User: The target is a DUF4377 domain-containing protein from Gammaproteobacteria, possibly a single domain of it, and the binder is a nanobody.

Target: MKPLFLGATAALLLSACQSAPAPSRGETLYVNSQLVHCVGVGPMKCMQVRSDEQQPWTLFYQQIEGFQFEPGYRYQLTVSKEQLTNVPADAPSLRYQLIEVVSKVASK

Starting binder: EVQLVESGGGLVQPGRSLTLSCAASGFTIRGLVLGWYRQAPGKQRELVAAIRKGYSVAADSVKGRFTISRDNAKNSIYLQMNSLRPEDTALYYCAAQRINAPDPYWGQGTQVTVSS

Where do they meet?

Model: The site spans target strands and loops around H37 to P43, P56 to Q62 and D90 to Y96. Numbering is sequential along each chain, with no antibody scheme. All structures, and every rise or fall in binding, are computed predictions that no experiment has checked.

User: The first trial makes the binder mutations A50->K and N100->D. How does it compare with its parent, the best design so far?

Model: It ranks far lower. In the parent, A50 grazes target V39, while N100 contacts target P92 and hydrogen-bonds through its backbone to Q62. The variant cannot be placed reliably, so the effect of either new charge is unclear.

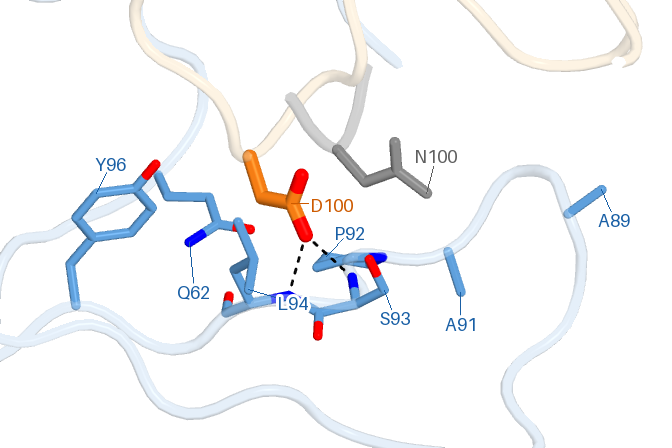
N100->D near target Q62, P92 and S93, with the old side chain gray, the new one orange and target residues blue. These views use one predicted model apiece and draw its polar contacts as dashes; the text counts only contacts that most of the models share.

User: What about G31->N with R52->Y?

Model: This ranks higher and becomes the parent. Tyrosine lies against target V39 and G40, giving up arginine's salt bridge to D90 and hydrogen bond to the G40 backbone. Binder P102 gains target V49 and F60, so added packing may compensate. Position 31 makes no lasting contact either way.

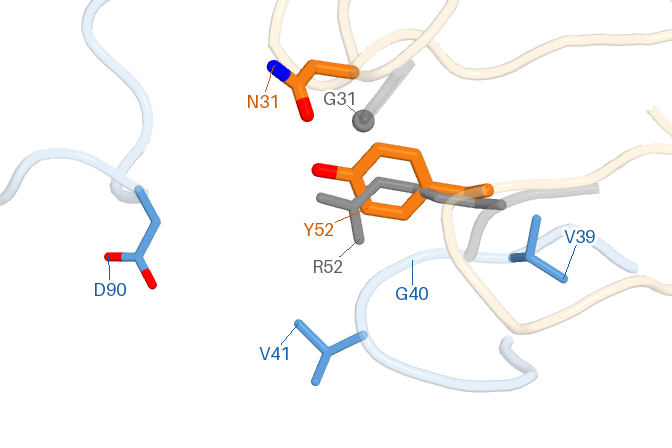
R52->Y and G31->N, with target V39, G40, V41 and D90.

User: And Y52->Q with Q97->Y?

Model: The pair ranks much lower, with no dependable binding geometry. It removes the ring lying on target V39 and G40 and the glutamine bonded to the target L59 backbone. Either loss could matter.

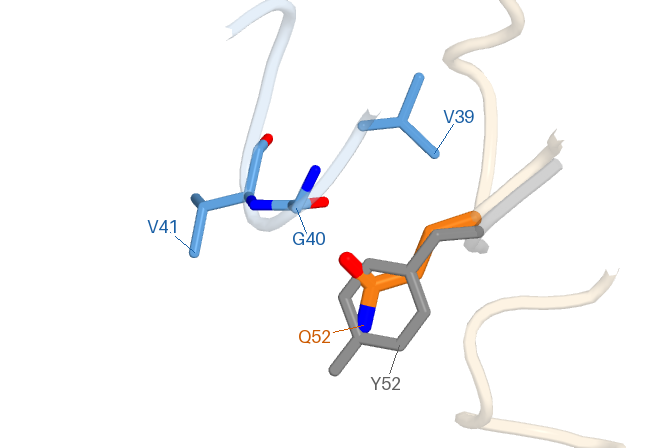
Y52->Q beside target V39, G40 and V41.

User: How do S56->A and N100->S fare?

Model: They rank higher, and both carry forward. Serine 100 keeps the backbone hydrogen bond to target Q62 but drops asparagine's contacts with P92 and S93. Position 56 still skims target V39, and binder Y55 regains target P43. These contacts do not clearly explain the gain.

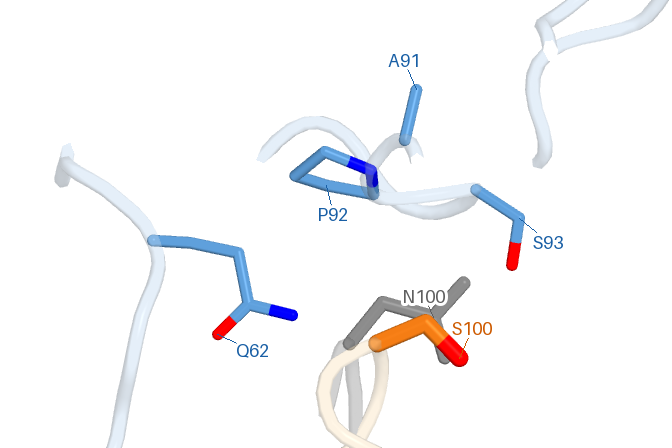
N100->S near target Q62, P92 and S93.

User: What happens with V57->E and A58->Y?

Model: The design ranks far lower. V57 rests on target H37, C38, V39 and P43; glutamate loses V39, and binder Y55 loses target P43. A charge probably suits this largely nonpolar patch poorly. Position 58, previously without steady contact, only brushes target H37.

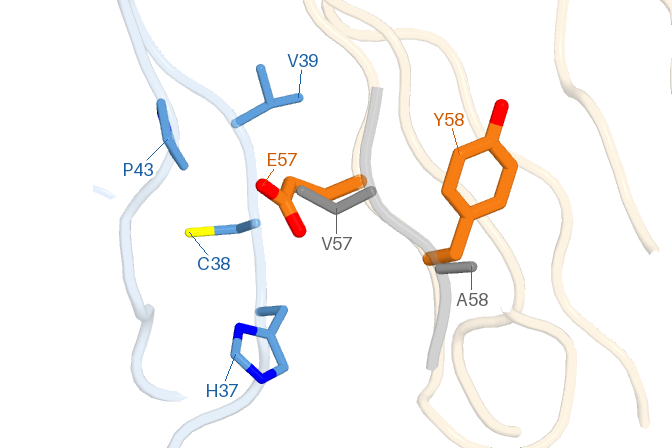
V57->E and A58->Y against target H37, C38, V39 and P43.

User: And V33->A with P102->L?

Model: That also ranks much lower. Position 33 still meets target Y61. Leucine keeps target F60 but trades V49 for L29 and Y96, while binder S100's backbone bond moves from target Q62 to Y96. Losing proline's rigidity may shift the CDR3 loop.

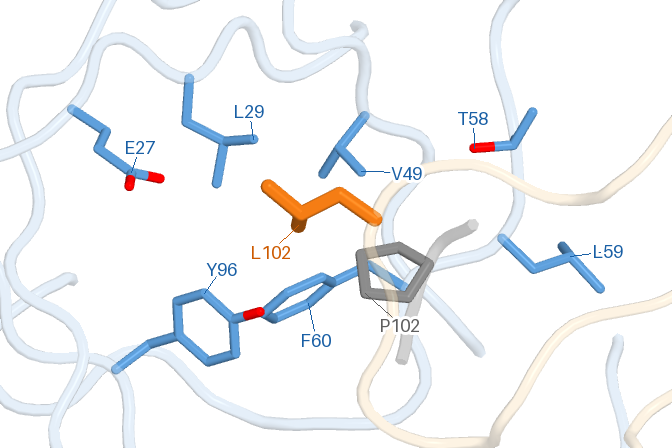
P102->L among target L29, V49, F60 and Y96.

User: What do A56->G and I99->L do?

Model: They rank lower. Isoleucine touches target G40 and Y61, whereas leucine reaches only Y61. Glycine loses a faint contact with target V39, and its binder neighbors Y55 and V57 lose some packing, perhaps because CDR2 becomes more flexible.

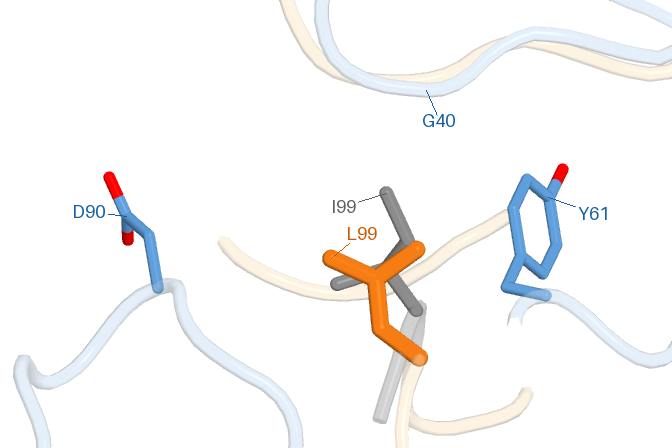
I99->L near target G40, Y61 and D90.

User: How about Y52->R with I99->R?

Model: This trial ranks higher, giving a new parent. Both arginines keep their predecessors' packing and form salt bridges with target D90. R52 also hydrogen-bonds to the target G40 backbone, while R99 bonds to the target D90 backbone and, through its own backbone, to Q62. Long, positive side chains seem to suit this acidic spot with its available backbone oxygens.

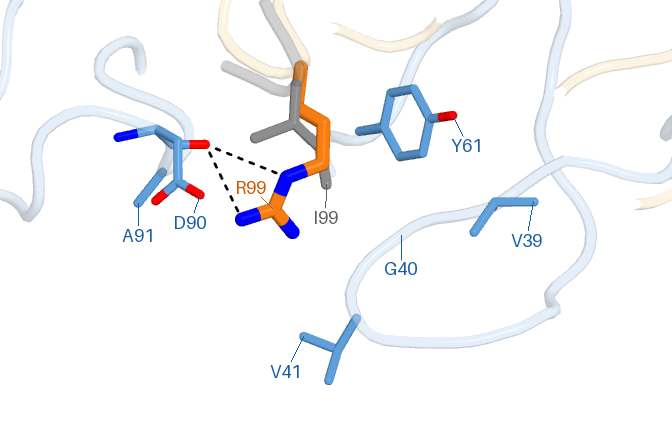
I99->R with target G40, Y61 and D90.

User: What comes of V33->W and P102->Y?

Model: A far lower rank, and no trustworthy pose. In the parent, V33 sits against target Y61, and P102 against target V49 and F60. Large aromatic rings may crowd these places.

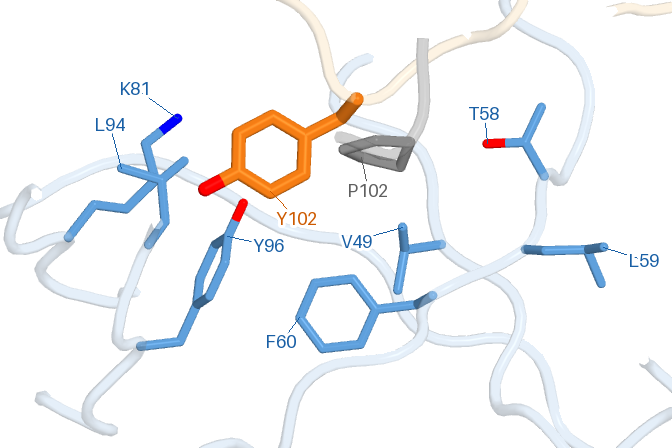
P102->Y laid onto the parent's pose, near target V49, F60 and Y96.

User: And A56->S with A101->T?

Model: The variant ranks higher and takes over as parent. Before and after, position 56 only grazes target V39 and position 101 only grazes target Q62, so the contacts leave the improvement unexplained.

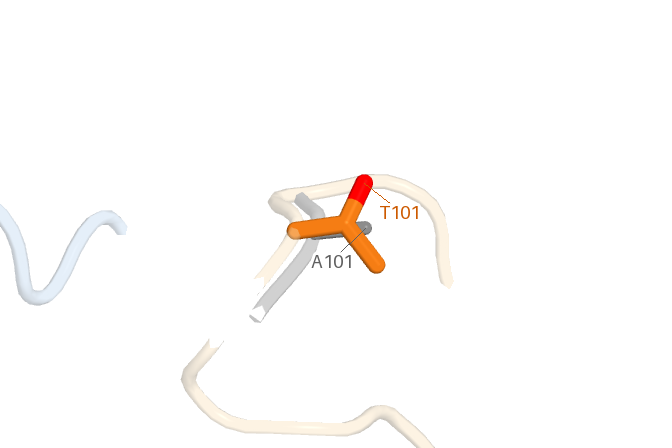
A101->T, with no target residue close enough to draw.

User: What about Y55->P and R99->K?

Model: Together they rank much lower. Proline retains just a trace of tyrosine's packing across target V39, G42 and P43. Lysine keeps target Y61 and Q62 but loses G40 and the bond to the D90 backbone, suggesting that charge alone may not replace arginine.

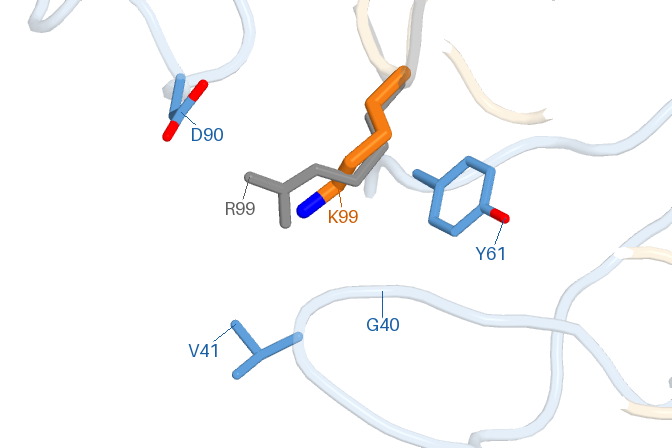
R99->K near target G40, Y61 and D90.

User: How does S100->H with P104->L compare?

Model: It ranks far below the parent, where S100 meets target Q62 and P92, and P104 rests on target T58. Added bulk or a lost proline could disturb CDR3, but the modelled complex is too uncertain to tell.

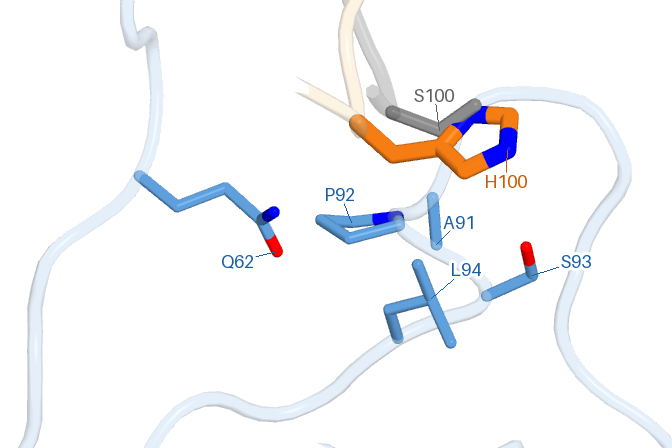
S100->H beside target Q62, P92 and S93.

User: And S100->K with T101->V?

Model: Much lower again. Lysine keeps target Q62, leaves P92 and adds A89, D90 and S93, while position 101 stays peripheral. However, binder P102 loses target V49 and F60. The new loop contacts may come at the expense of more useful hydrophobic packing.

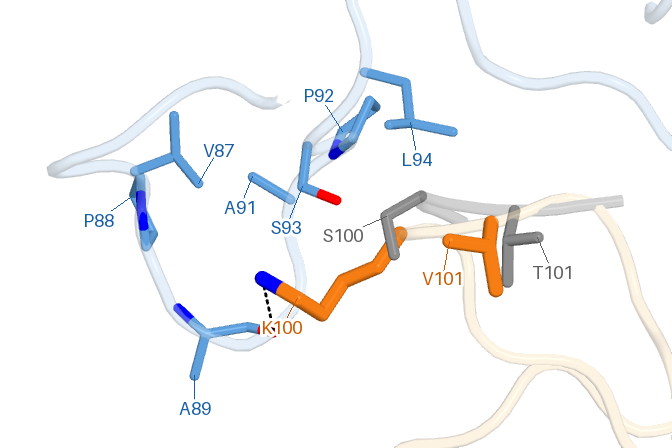
S100->K and T101->V, with target A89, P92, S93 and L94.

User: What happens with R30->S and R52->Y?

Model: This ranks far lower. Position 30 has no stable contact in either form. Tyrosine keeps target V39 and G40 but lacks the G40 backbone bond; binder Y55 also loses target P43, and R99 loses target G40. R52->Y belongs to a higher-ranking pair earlier, so its effect may depend on neighbors such as R99, or the accompanying mutations may make the difference.

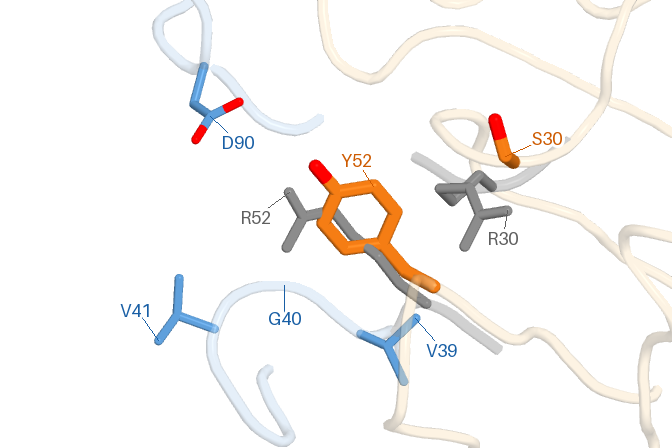
R52->Y and R30->S, with target V39, G40 and D90.

User: How do Q97->W and P102->F fare?

Model: They rank much lower. Tryptophan keeps the bond to the target L59 backbone and adds packing against L59 and Y61. Phenylalanine adds target L29 and Y96 but loses the backbone bond to T58. Binder R99 leaves target G40, Y61 and Q62 for P88 and A91, so the rings appear to displace CDR3.

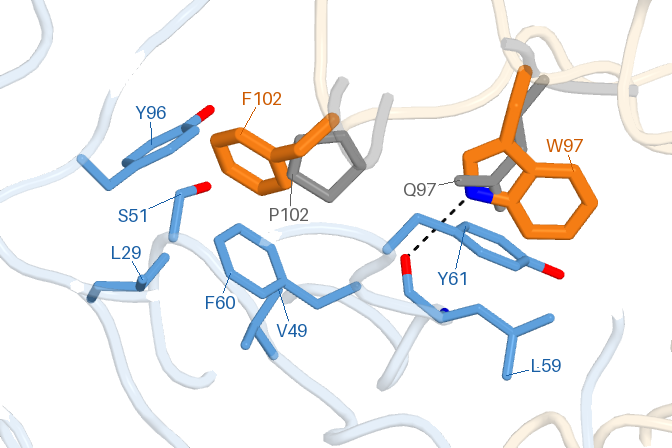
P102->F and Q97->W among target L29, V49, L59, F60 and Y61.

User: What about V33->Y with S100->N?

Model: The rank is far lower. Tyrosine extends from target Y61 to V39 and G40, possibly crowding the binder's arginines: both lose their packing against target G40, and R99 also loses Y61. Asparagine exchanges target Q62 and P92 for S93, L94 and Y96.

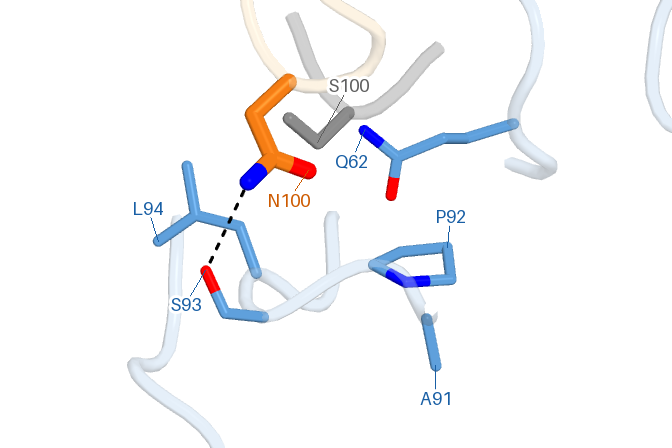
S100->N near target Q62, P92, S93 and L94.

User: And R52->Q with S100->K?

Model: This pair ranks much lower too. Glutamine holds target V39 but loses both the packing and the hydrogen bond at G40. Lysine keeps the backbone bond to target Q62 and loses P92, with no new contact in return.

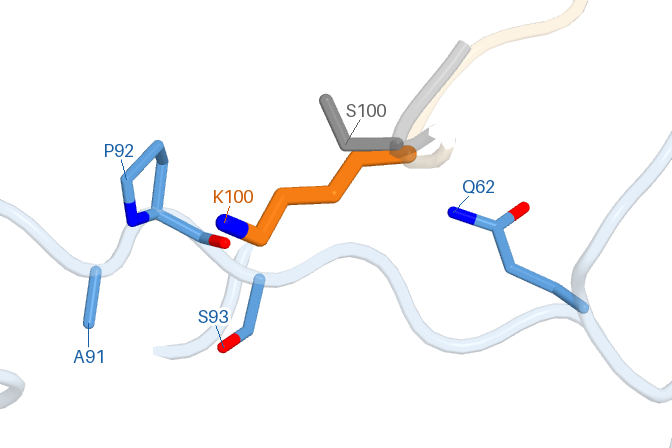
S100->K beside target Q62, P92 and S93.

User: What do R52->I and P104->H give?

Model: A design that ranks far lower and has no reliable placement. Isoleucine's side chain cannot make arginine's hydrogen bond to target G40, and histidine replaces the proline lying on target T58. Their effects cannot be separated.

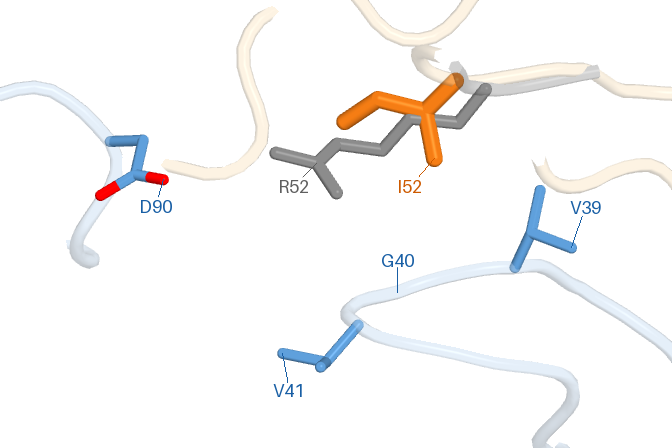
R52->I near target V39, G40 and D90.

User: Which design is best overall?

Model: The parent established by A56->S and A101->T: EVQLVESGGGLVQPGRSLTLSCAASGFTIRNLVLGWYRQAPGKQRELVAAIRKGYSVAADSVKGRFTISRDNAKNSIYLQMNSLRPEDTALYYCAAQRRSTPDPYWGQGTQVTVSS

It ranks far higher than the start, with a confidently predicted interface. It carries G31->N, I99->R, N100->S and A101->T, while positions 52 and 56 are back to their starting residues.

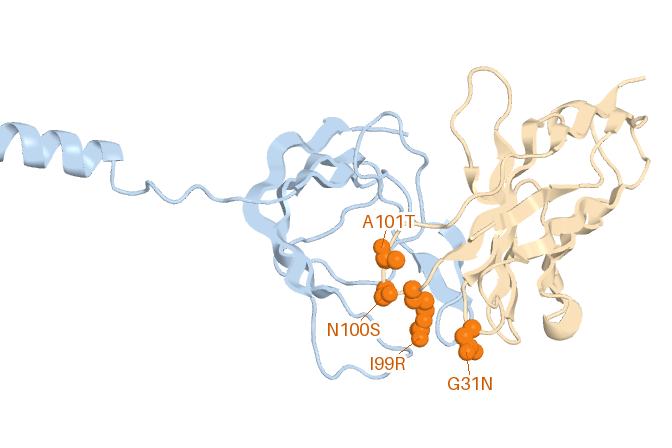
The final complex, with the target pale blue, the binder pale orange and side chains that differ from the start as orange spheres.

User: So what does this target want from a binder?

Model: The mutations come in pairs, so preferences at single positions are inferences. The predictions favor arginines at binder positions 52 and 99, which pack against target G40 and donate hydrogen bonds to the G40 and D90 backbones. In CDR2, they favor aromatic Y55 and nonpolar V57 covering the target stretch from H37 to P43.

Elsewhere they favor modestly sized binder residues: V33 on target Y61, Q97 bonded to the target L59 backbone, S100 at target Q62, rigid P102 on target V49 and F60, and P104 on target T58. Framework residues R45, L47 and W106 add packing around target P56 to L59.

They disfavor bulky replacements at binder positions 33, 100 and 102, a negative charge at 57, and loss of the CDR3 prolines. Extra contacts tend to accompany a lower rank when they displace these existing ones.